# Mutating a minibinder against a mycothiol-dependent enzyme

A helix-borne phenylalanine was the landmark of this site, with a histidine and a leucine one turn away and several arginines on nearby loops. The target was a mycothiol-dependent enzyme of the maleylpyruvate isomerase family, from Actinomycetes, and the binder was a 94-residue miniprotein that met it with helices 1 and 3.

Target sequence: MEQFAHGQDIADALGTRLERGASMAHLVVFAVLTRDFGYQSRGLTPPAEEFRFEITGPSGEVWAYGPEDAEQRVSGPAEDFCLLVTRRRHRDDLAVTATGSLADHWLDVAQAYRGPAGPGRQPGQFARVTV

Starting binder: NSSSKSLFRFLDAFDELIEAFDEELEEGAETMSPEEFEEWAEEAMEERLEEIREAAADFGLSPEMAEFFAQIAKSMILFIIAEYVEYLEEEAEQ

Computed backbone of the complex, before any changes:
């Protein structure tokens, strides 16, 4: 019983991690498909140019969307990209990078939801404050 | 246009369900240890995912699309839960 419980706990933890990784693929695709939500929620005109997204999944596989030769490009780890588009982390705290001024601005407005942007997260918002 | 309106209305409901659950998670995080919170939150998440599937069906989305949005929601919620767990673990160390 005890050894079985330990083995099951390890399998459960690994399964949960794999399931989180798999669910990120859905959110990444959704964020790419809804690139324009962040502009629209702010009353801005979305760029006419297409962006290239190259997002590295949890296994190291690159998930790529958009034209290979696009000048406007966004890349980074999937976990960081998901935090960006749900506005749970400021871009300064993430390893998501952009090429091109339009893609760079998108990092400030990205959101994978239709509603108001809200205040968002500040740089270092979840960093420990020394007292 | 009419199918676009149904999708937009579902997306608004989707956003509201996620936001409401985030508020519920914030309240739970005020009263629980990191371990208690994570276990509770993951169970509560499954109920919210079912609500999202039901909302999608109510707005006329196919079962495939309902599951697609449930998986998107799951990803969003798991990041929110992880954020609260990390915060609680850091508080416990202080």
């Amino acid at each position: 019983m005890e050894q079985f419980a330990h083995g099951q706990d390890i399998a459960d933890a690994l399964g949960t991690r794999l399931e989180r990784g798999a669910s990120m693929a859905h959110l990444v695709v959704f964020a790419v498909l809804t690139r324009d939500f962040g502009y629209q929620s702010r009353g801005l005109t979305p760029p006419a140019e297409e962006f290239r997204f190259e997002i590295t999944g949890p296994s190291g596989e690159v998930w790529a969307y958009g034209p290979e030769d696009a000048e406007q490009r966004v890349s980074g780890p999937a976990e960081d990209f998901c935090l960006l588009v749900t506005r749970r982390r400021h871009r300064d705290d993430l390893a998501v990078t952009a090429t091109g001024s339009l893609a760079d601005h998108w990092l400030d407005v990205a959101q994978a939801y239709r509603g108001p942007a809200g205040p968002g997260r500040q740089p270092g918002q979840f960093a420990r404050v020394t007292v | 246009n009419s199918s676009s309106k149904s999708l937009f209305r579902f997306l608004d409901a989707f956003d509201e369900l996620i936001e409401a659950f985030d508020e519920e998670l914030e309240e739970g995080a005020e009263t629980m240890s990191p371990e208690e919170f994570e276990e509770w939150a993951e169970e509560a998440m499954e109920e919210r995912l079912e609500e999202i599937r039901e909302a999608a069906a109510d707005f006329g989305l196919s079962p495939e699309m309902a599951e697609f949005f449930a998986q998107i929601a799951k990803s969003m919620i798991l990041f929110i839960i992880a954020e609260y767990v990390e915060y609680l673990e850091e508080e416990a160390e202080q």

All structures and effects were obtained by computation, not by experiment. Each design was made from, and compared with, the best one so far, called the reference, which was initially the starting binder.

## D12E and E83Q

Binder D12 formed a salt bridge with target R114, and binder E83 with target R88 and R89. The double substitution was predicted to reduce affinity sharply and was dropped. No reliable binding pose emerged. Lengthening one acid or neutralising the other could have upset those bridges, but the effects could not be separated.

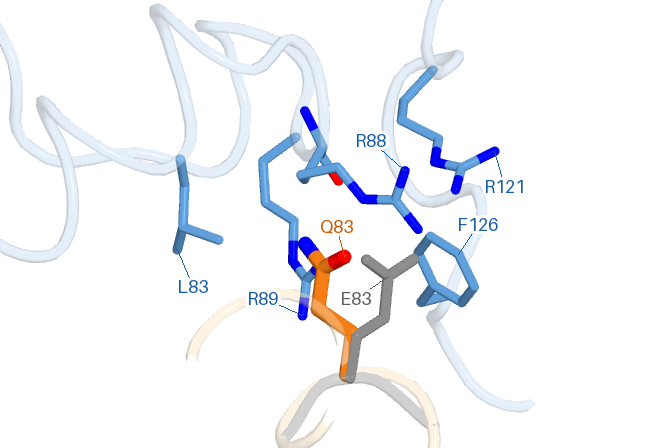
E83Q laid onto the earlier pose, with the old side chain gray, the new one orange, and target residues including R88, R89 and R121 blue. Here and below, any dashes link polar atoms that lie close in one sampled model; the text follows the consensus of the predictions, so the two can differ.

## F8Y and F79L

Binder F8 rested against target R114, while binder F79 sat among target M24, E79, C82 and L83. Together, the mutations improved the predicted affinity, and this design became the reference. Y8 stayed against target R114, L79 touched only target C82 and L83, and binder K74 stopped packing against target E19. Leucine may have fitted this patch more comfortably, although the tyrosine could equally have been responsible.

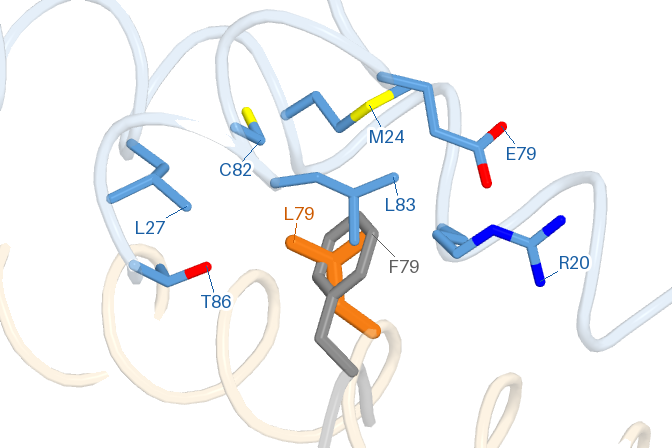
F79L with target M24, E79, C82 and L83.

## L78K and Q94R

Neither binder L78, on helix 3, nor the terminal Q94 had a lasting target contact in the reference. The expected effect on affinity was strongly detrimental, and both mutations were discarded. The new residues found no steady partners either, while the pose shifted and binder Y8 reached target F37. The contacts did not explain the loss.

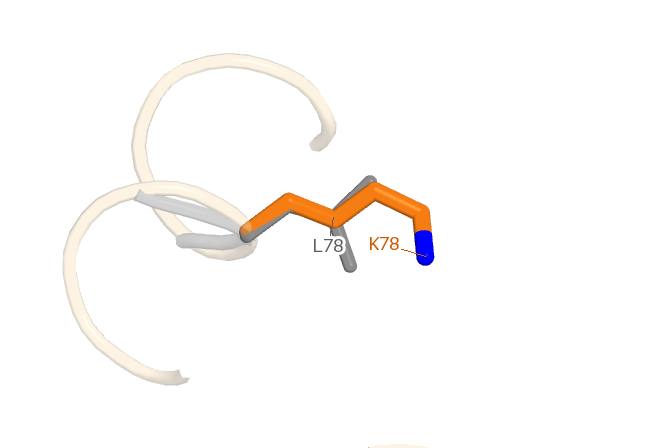
L78K, with the old binder laid onto the new pose and no target residue near enough to draw.

## E83D

Binder E83 lay against target R88 and paired with both R88 and R89. The variant was classed as roughly affinity-preserving in the prediction, so the reference stood. In a shifted pose, D83 kept both bridges and added target R121, and new contacts elsewhere included a bridge from binder E26 to target R128. The shorter acid apparently served as well, with no net benefit from the extra contacts.

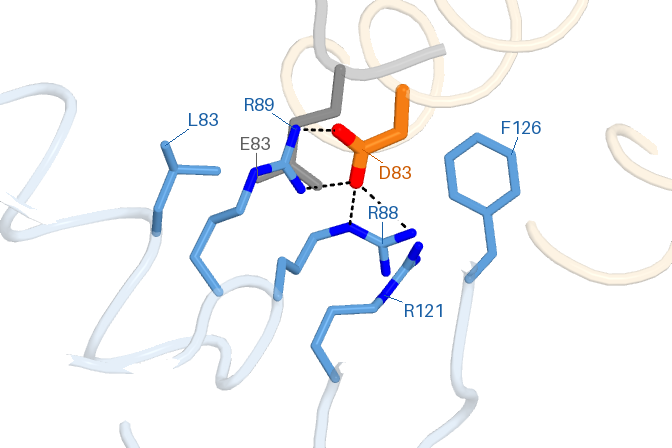
E83D with target R88, R89 and R121.

## Q71T and E83Y

Binder Q71 leaned on target H26, and binder E83 bridged target R88 and R89. These substitutions greatly reduced the computed affinity and were dropped. The binder could no longer be placed with confidence. Losing the negative charge beside the arginines was a plausible cause, as with E83Q, though the β-branched threonine may also have suited the helix poorly.

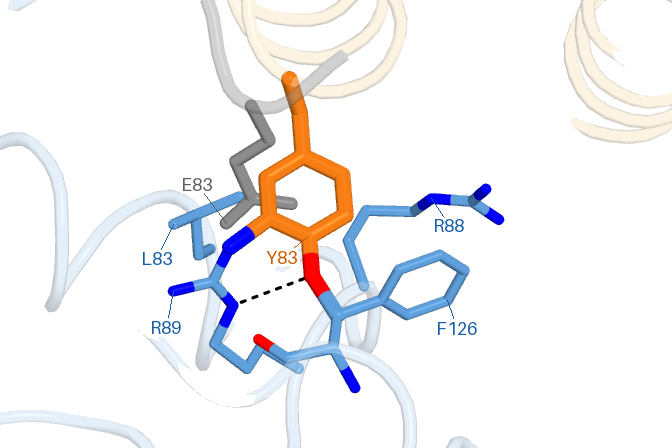
E83Y with target L83, R88, R89 and F126.

## D15H and I72V

Binder D15 touched target Y113 and hydrogen-bonded to the R114 backbone, while binder I72 lay against target H26, L27 and F30. Introduced together, the mutations gave an improved modelled affinity and were carried forward. H15 kept the tyrosine contact without the hydrogen bond, V72 kept the same partners, and a shift in pose brought binder Y8 onto target F37. The smaller valine may have let the helix settle, or histidine may have offered the tyrosine a better surface.

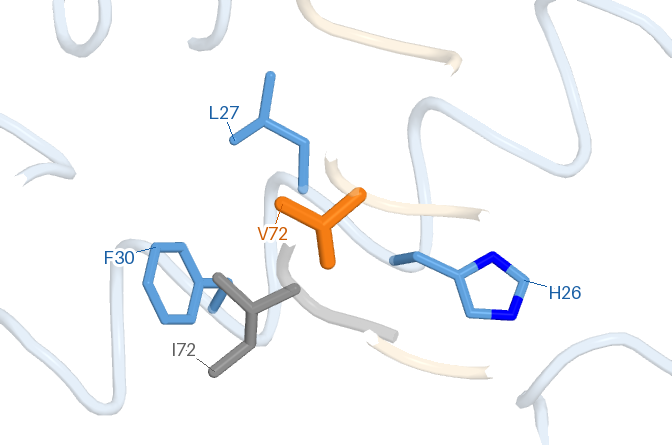
I72V with target H26, L27 and F30.

## E30Q and L79Q

Binder E30 only grazed target V131, whereas binder L79 nestled against target C82 and L83. The predicted effect was severely detrimental, and the reference was retained. The pose moved, and Q30 had no persistent contact. Q79 touched target L83 and hydrogen-bonded to target T86 and the C82 backbone. Those bonds probably failed to repay the cost of burying an amide, although L79Q was not tested alone.

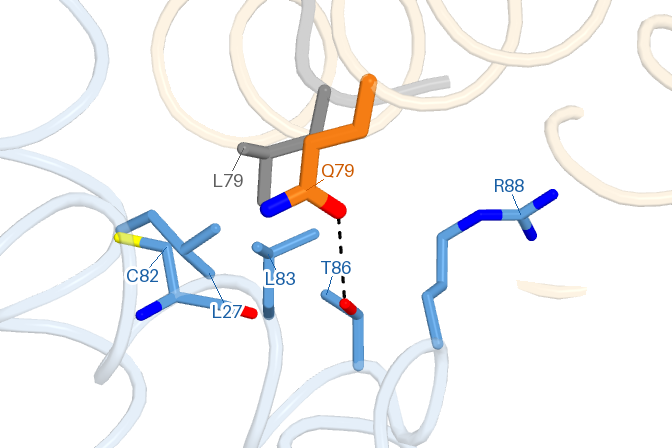
L79Q with target C82, L83 and T86.

## D12E and F68M

Binder D12 paired with target R114, and binder F68 covered target H26, V29 and F30. This variant was predicted to be strongly affinity-lowering and was set aside. E12 still touched the arginine but lost the bridge. With the binder displaced, M68 lay on target L14 and G15, and binder L7 and M65 met target G7 and A11, respectively. Either the ring or the bridge may have been holding the earlier pose.

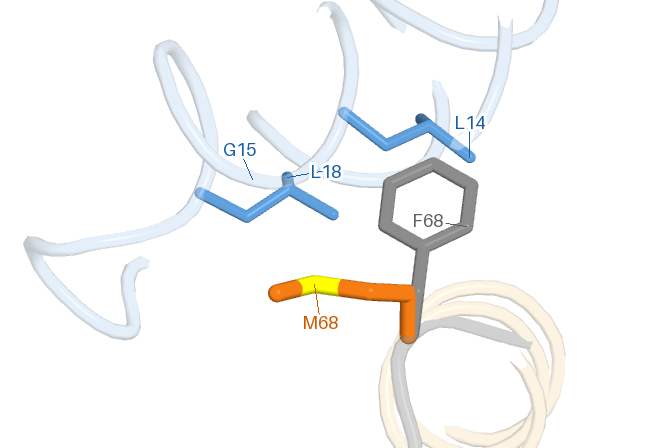
F68M with target L14, G15 and L18, the old binder laid onto the new pose.

## F68L and E83S

Binder F68 again started on target H26, V29 and F30, while binder E83 bridged target R88 and R89 and touched A127. Together, the mutations left the computed affinity badly compromised, and neither was kept. In the altered pose, L68 reached only target H26, and S83 held nothing steadily. Lost aromatic packing and lost charge pairing could both have contributed.

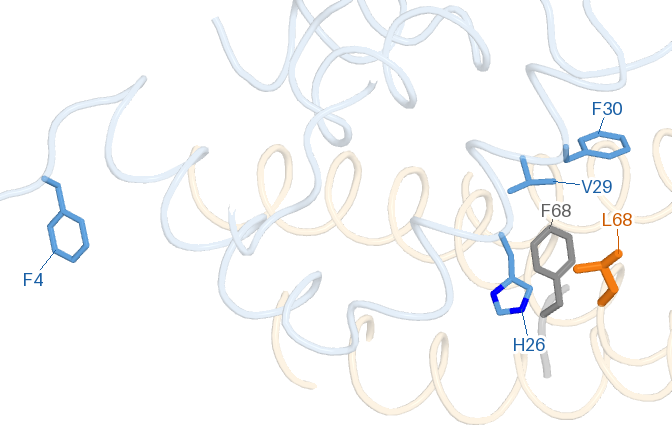
F68L with target H26, V29 and F30.

## Q71N

Binder Q71 rested on target H26. Essentially no effect on affinity was expected from shortening it, and glutamine stayed. N71 kept the contact and added a hydrogen bond to the histidine, while binder E83 gained a bridge to target R121. The new hydrogen bond may merely have replaced one to water.

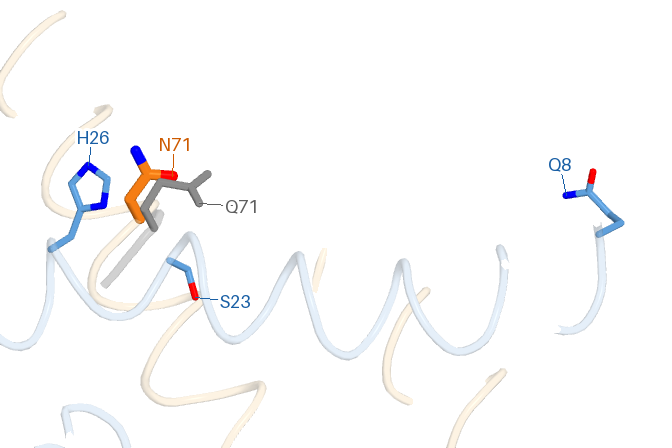
Q71N with target Q8, S23 and H26.

## S75A

Binder S75, on helix 3, faced target L27. The variant was modelled as affinity-enhancing and became the reference. A75 touched both target S23 and L27, and as the pose adjusted, binder Q71 and K74 also reached S23. Binder E83 traded target R89 for R121. Alanine favors helices and has no hydroxyl to desolvate, which likely suited this close approach to a leucine.

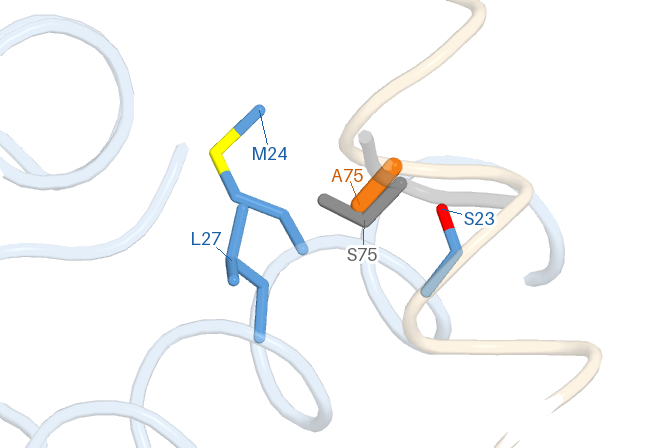
S75A with target S23, M24 and L27.

## Y8L

Binder Y8 lay against target F37 and R114. The substitution was about neutral for predicted affinity and was not adopted. L8 lost the phenylalanine contact but stayed on the arginine and added a backbone hydrogen bond with it. An aromatic ring therefore seemed dispensable here.

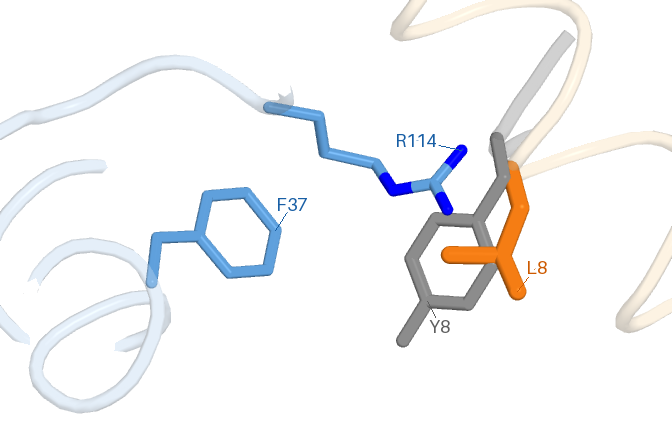
Y8L with target F37 and R114.

## E26Y and I80M

Binder E26, on helix 1, had no stable partner, and binder I80 touched target R88. Introduced into the binder, the pair improved the expected affinity and gave a new reference. Y26 lay against target R128, and M80 remained on R88. Target R128 also gained a salt bridge from binder E23 and a hydrogen bond to its backbone from binder E83, while binder M76 left target F30. Fuller engagement of that loop probably helped, though neither mutation could be credited alone.

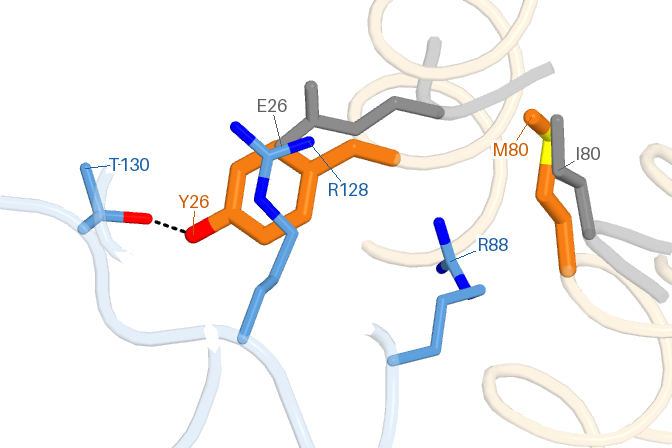
E26Y and I80M with target R88, R128 and T130.

## E83R

Binder E83 now bridged target R88 and R121, touched A127 and bonded to the R128 backbone. The computed effect of reversing its charge was highly detrimental, so glutamate stayed. R83 paired with target E79 and touched target L83, but sat close to the positive target R89. Repulsion and the lost bridges apparently outweighed the gains, which included a bridge from binder E19 to target R88.

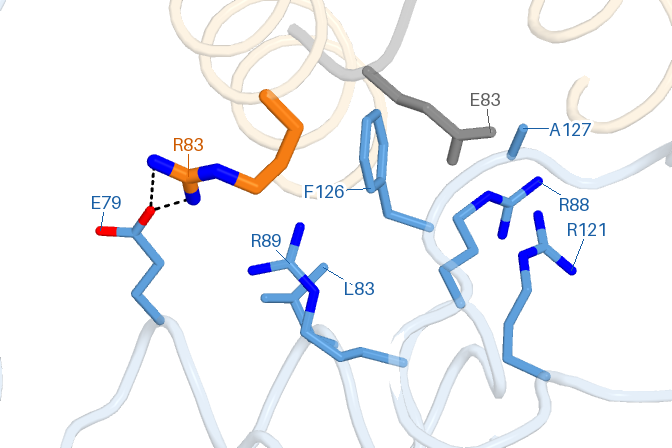
E83R with target E79, L83, R88, R89 and R121.

## H15F and V72M

Binder H15 touched target Y113, and binder V72 sat against target H26, L27 and F30. The variant was predicted to be affinity-lowering and was dropped. F15 added target F30, M72 kept the valine's partners, and binder L11 lost target F37. Extra bulk around F30, from either side chain, may have crowded the interface.

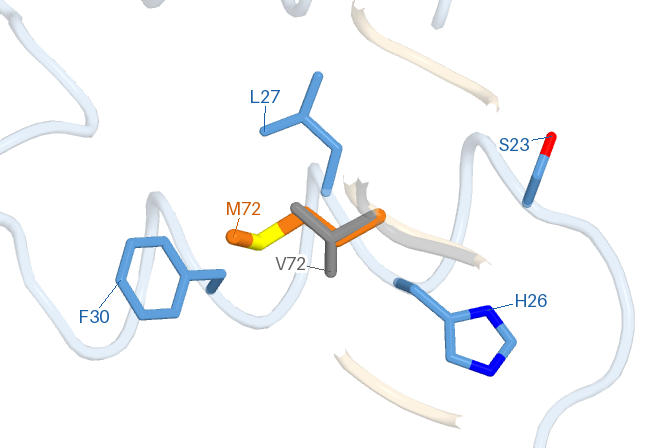
V72M with target H26, L27 and F30, the old binder laid onto the new pose.

## Y26L

Binder Y26 leaned on target R128. The substitution was roughly neutral for modelled affinity, and tyrosine was retained. L26 kept that contact, and binder Y87 reached target A127. Nonpolar surface against the arginine seemed sufficient, with or without a ring.

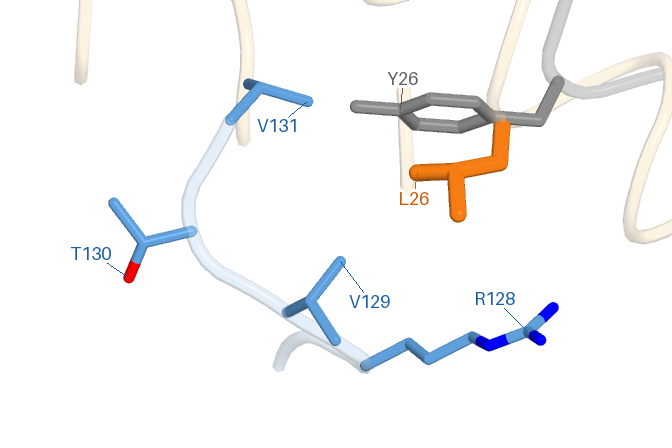
Y26L with target R128, V129, T130 and V131.

## The best design: F8Y, D15H, E26Y, I72V, S75A, F79L and I80M

The best design overall had a confidently modelled interface and was predicted to bind far better than the starting binder.

Final sequence: NSSSKSLYRFLDAFHELIEAFDEELYEGAETMSPEEFEEWAEEAMEERLEEIREAAADFGLSPEMAEFFAQVAKAMILLMIAEYVEYLEEEAEQ

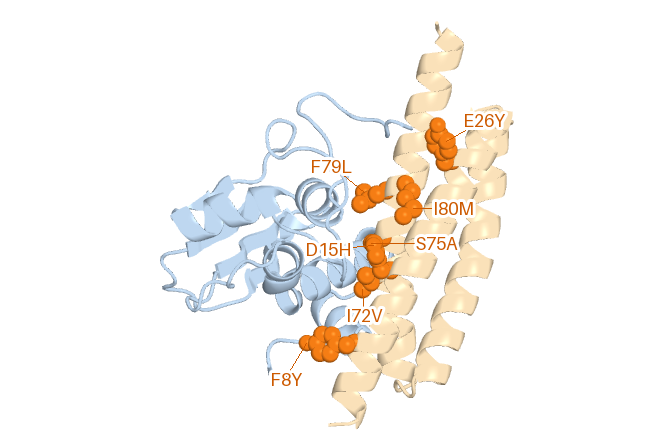
The whole final complex, with the target pale blue, the binder pale orange and the mutated side chains as orange spheres.

The predictions favored a nonpolar face on binder helix 3: phenylalanine at 68 and a compact valine at 72 against target H26 and F30, alanine at 75 against target S23 and L27, and leucine at 79 against target C82 and L83. They also favored an acid at binder position 83, long or short, facing the target's loop arginines. Single mutations supported the choices at 75 and 83, while the others rested on paired changes.

Around this core, the favored binder kept D12 paired with target R114, H15 on target Y113 and M80 on target R88. Tyrosine or leucine served at binder positions 8 and 26, against target R114 and R128. The predictions argued against reversing the charge at binder position 83 and, less directly, against neutralising it, lengthening D12, replacing the ring at 68, making 79 polar, or enlarging 15 and 72 together.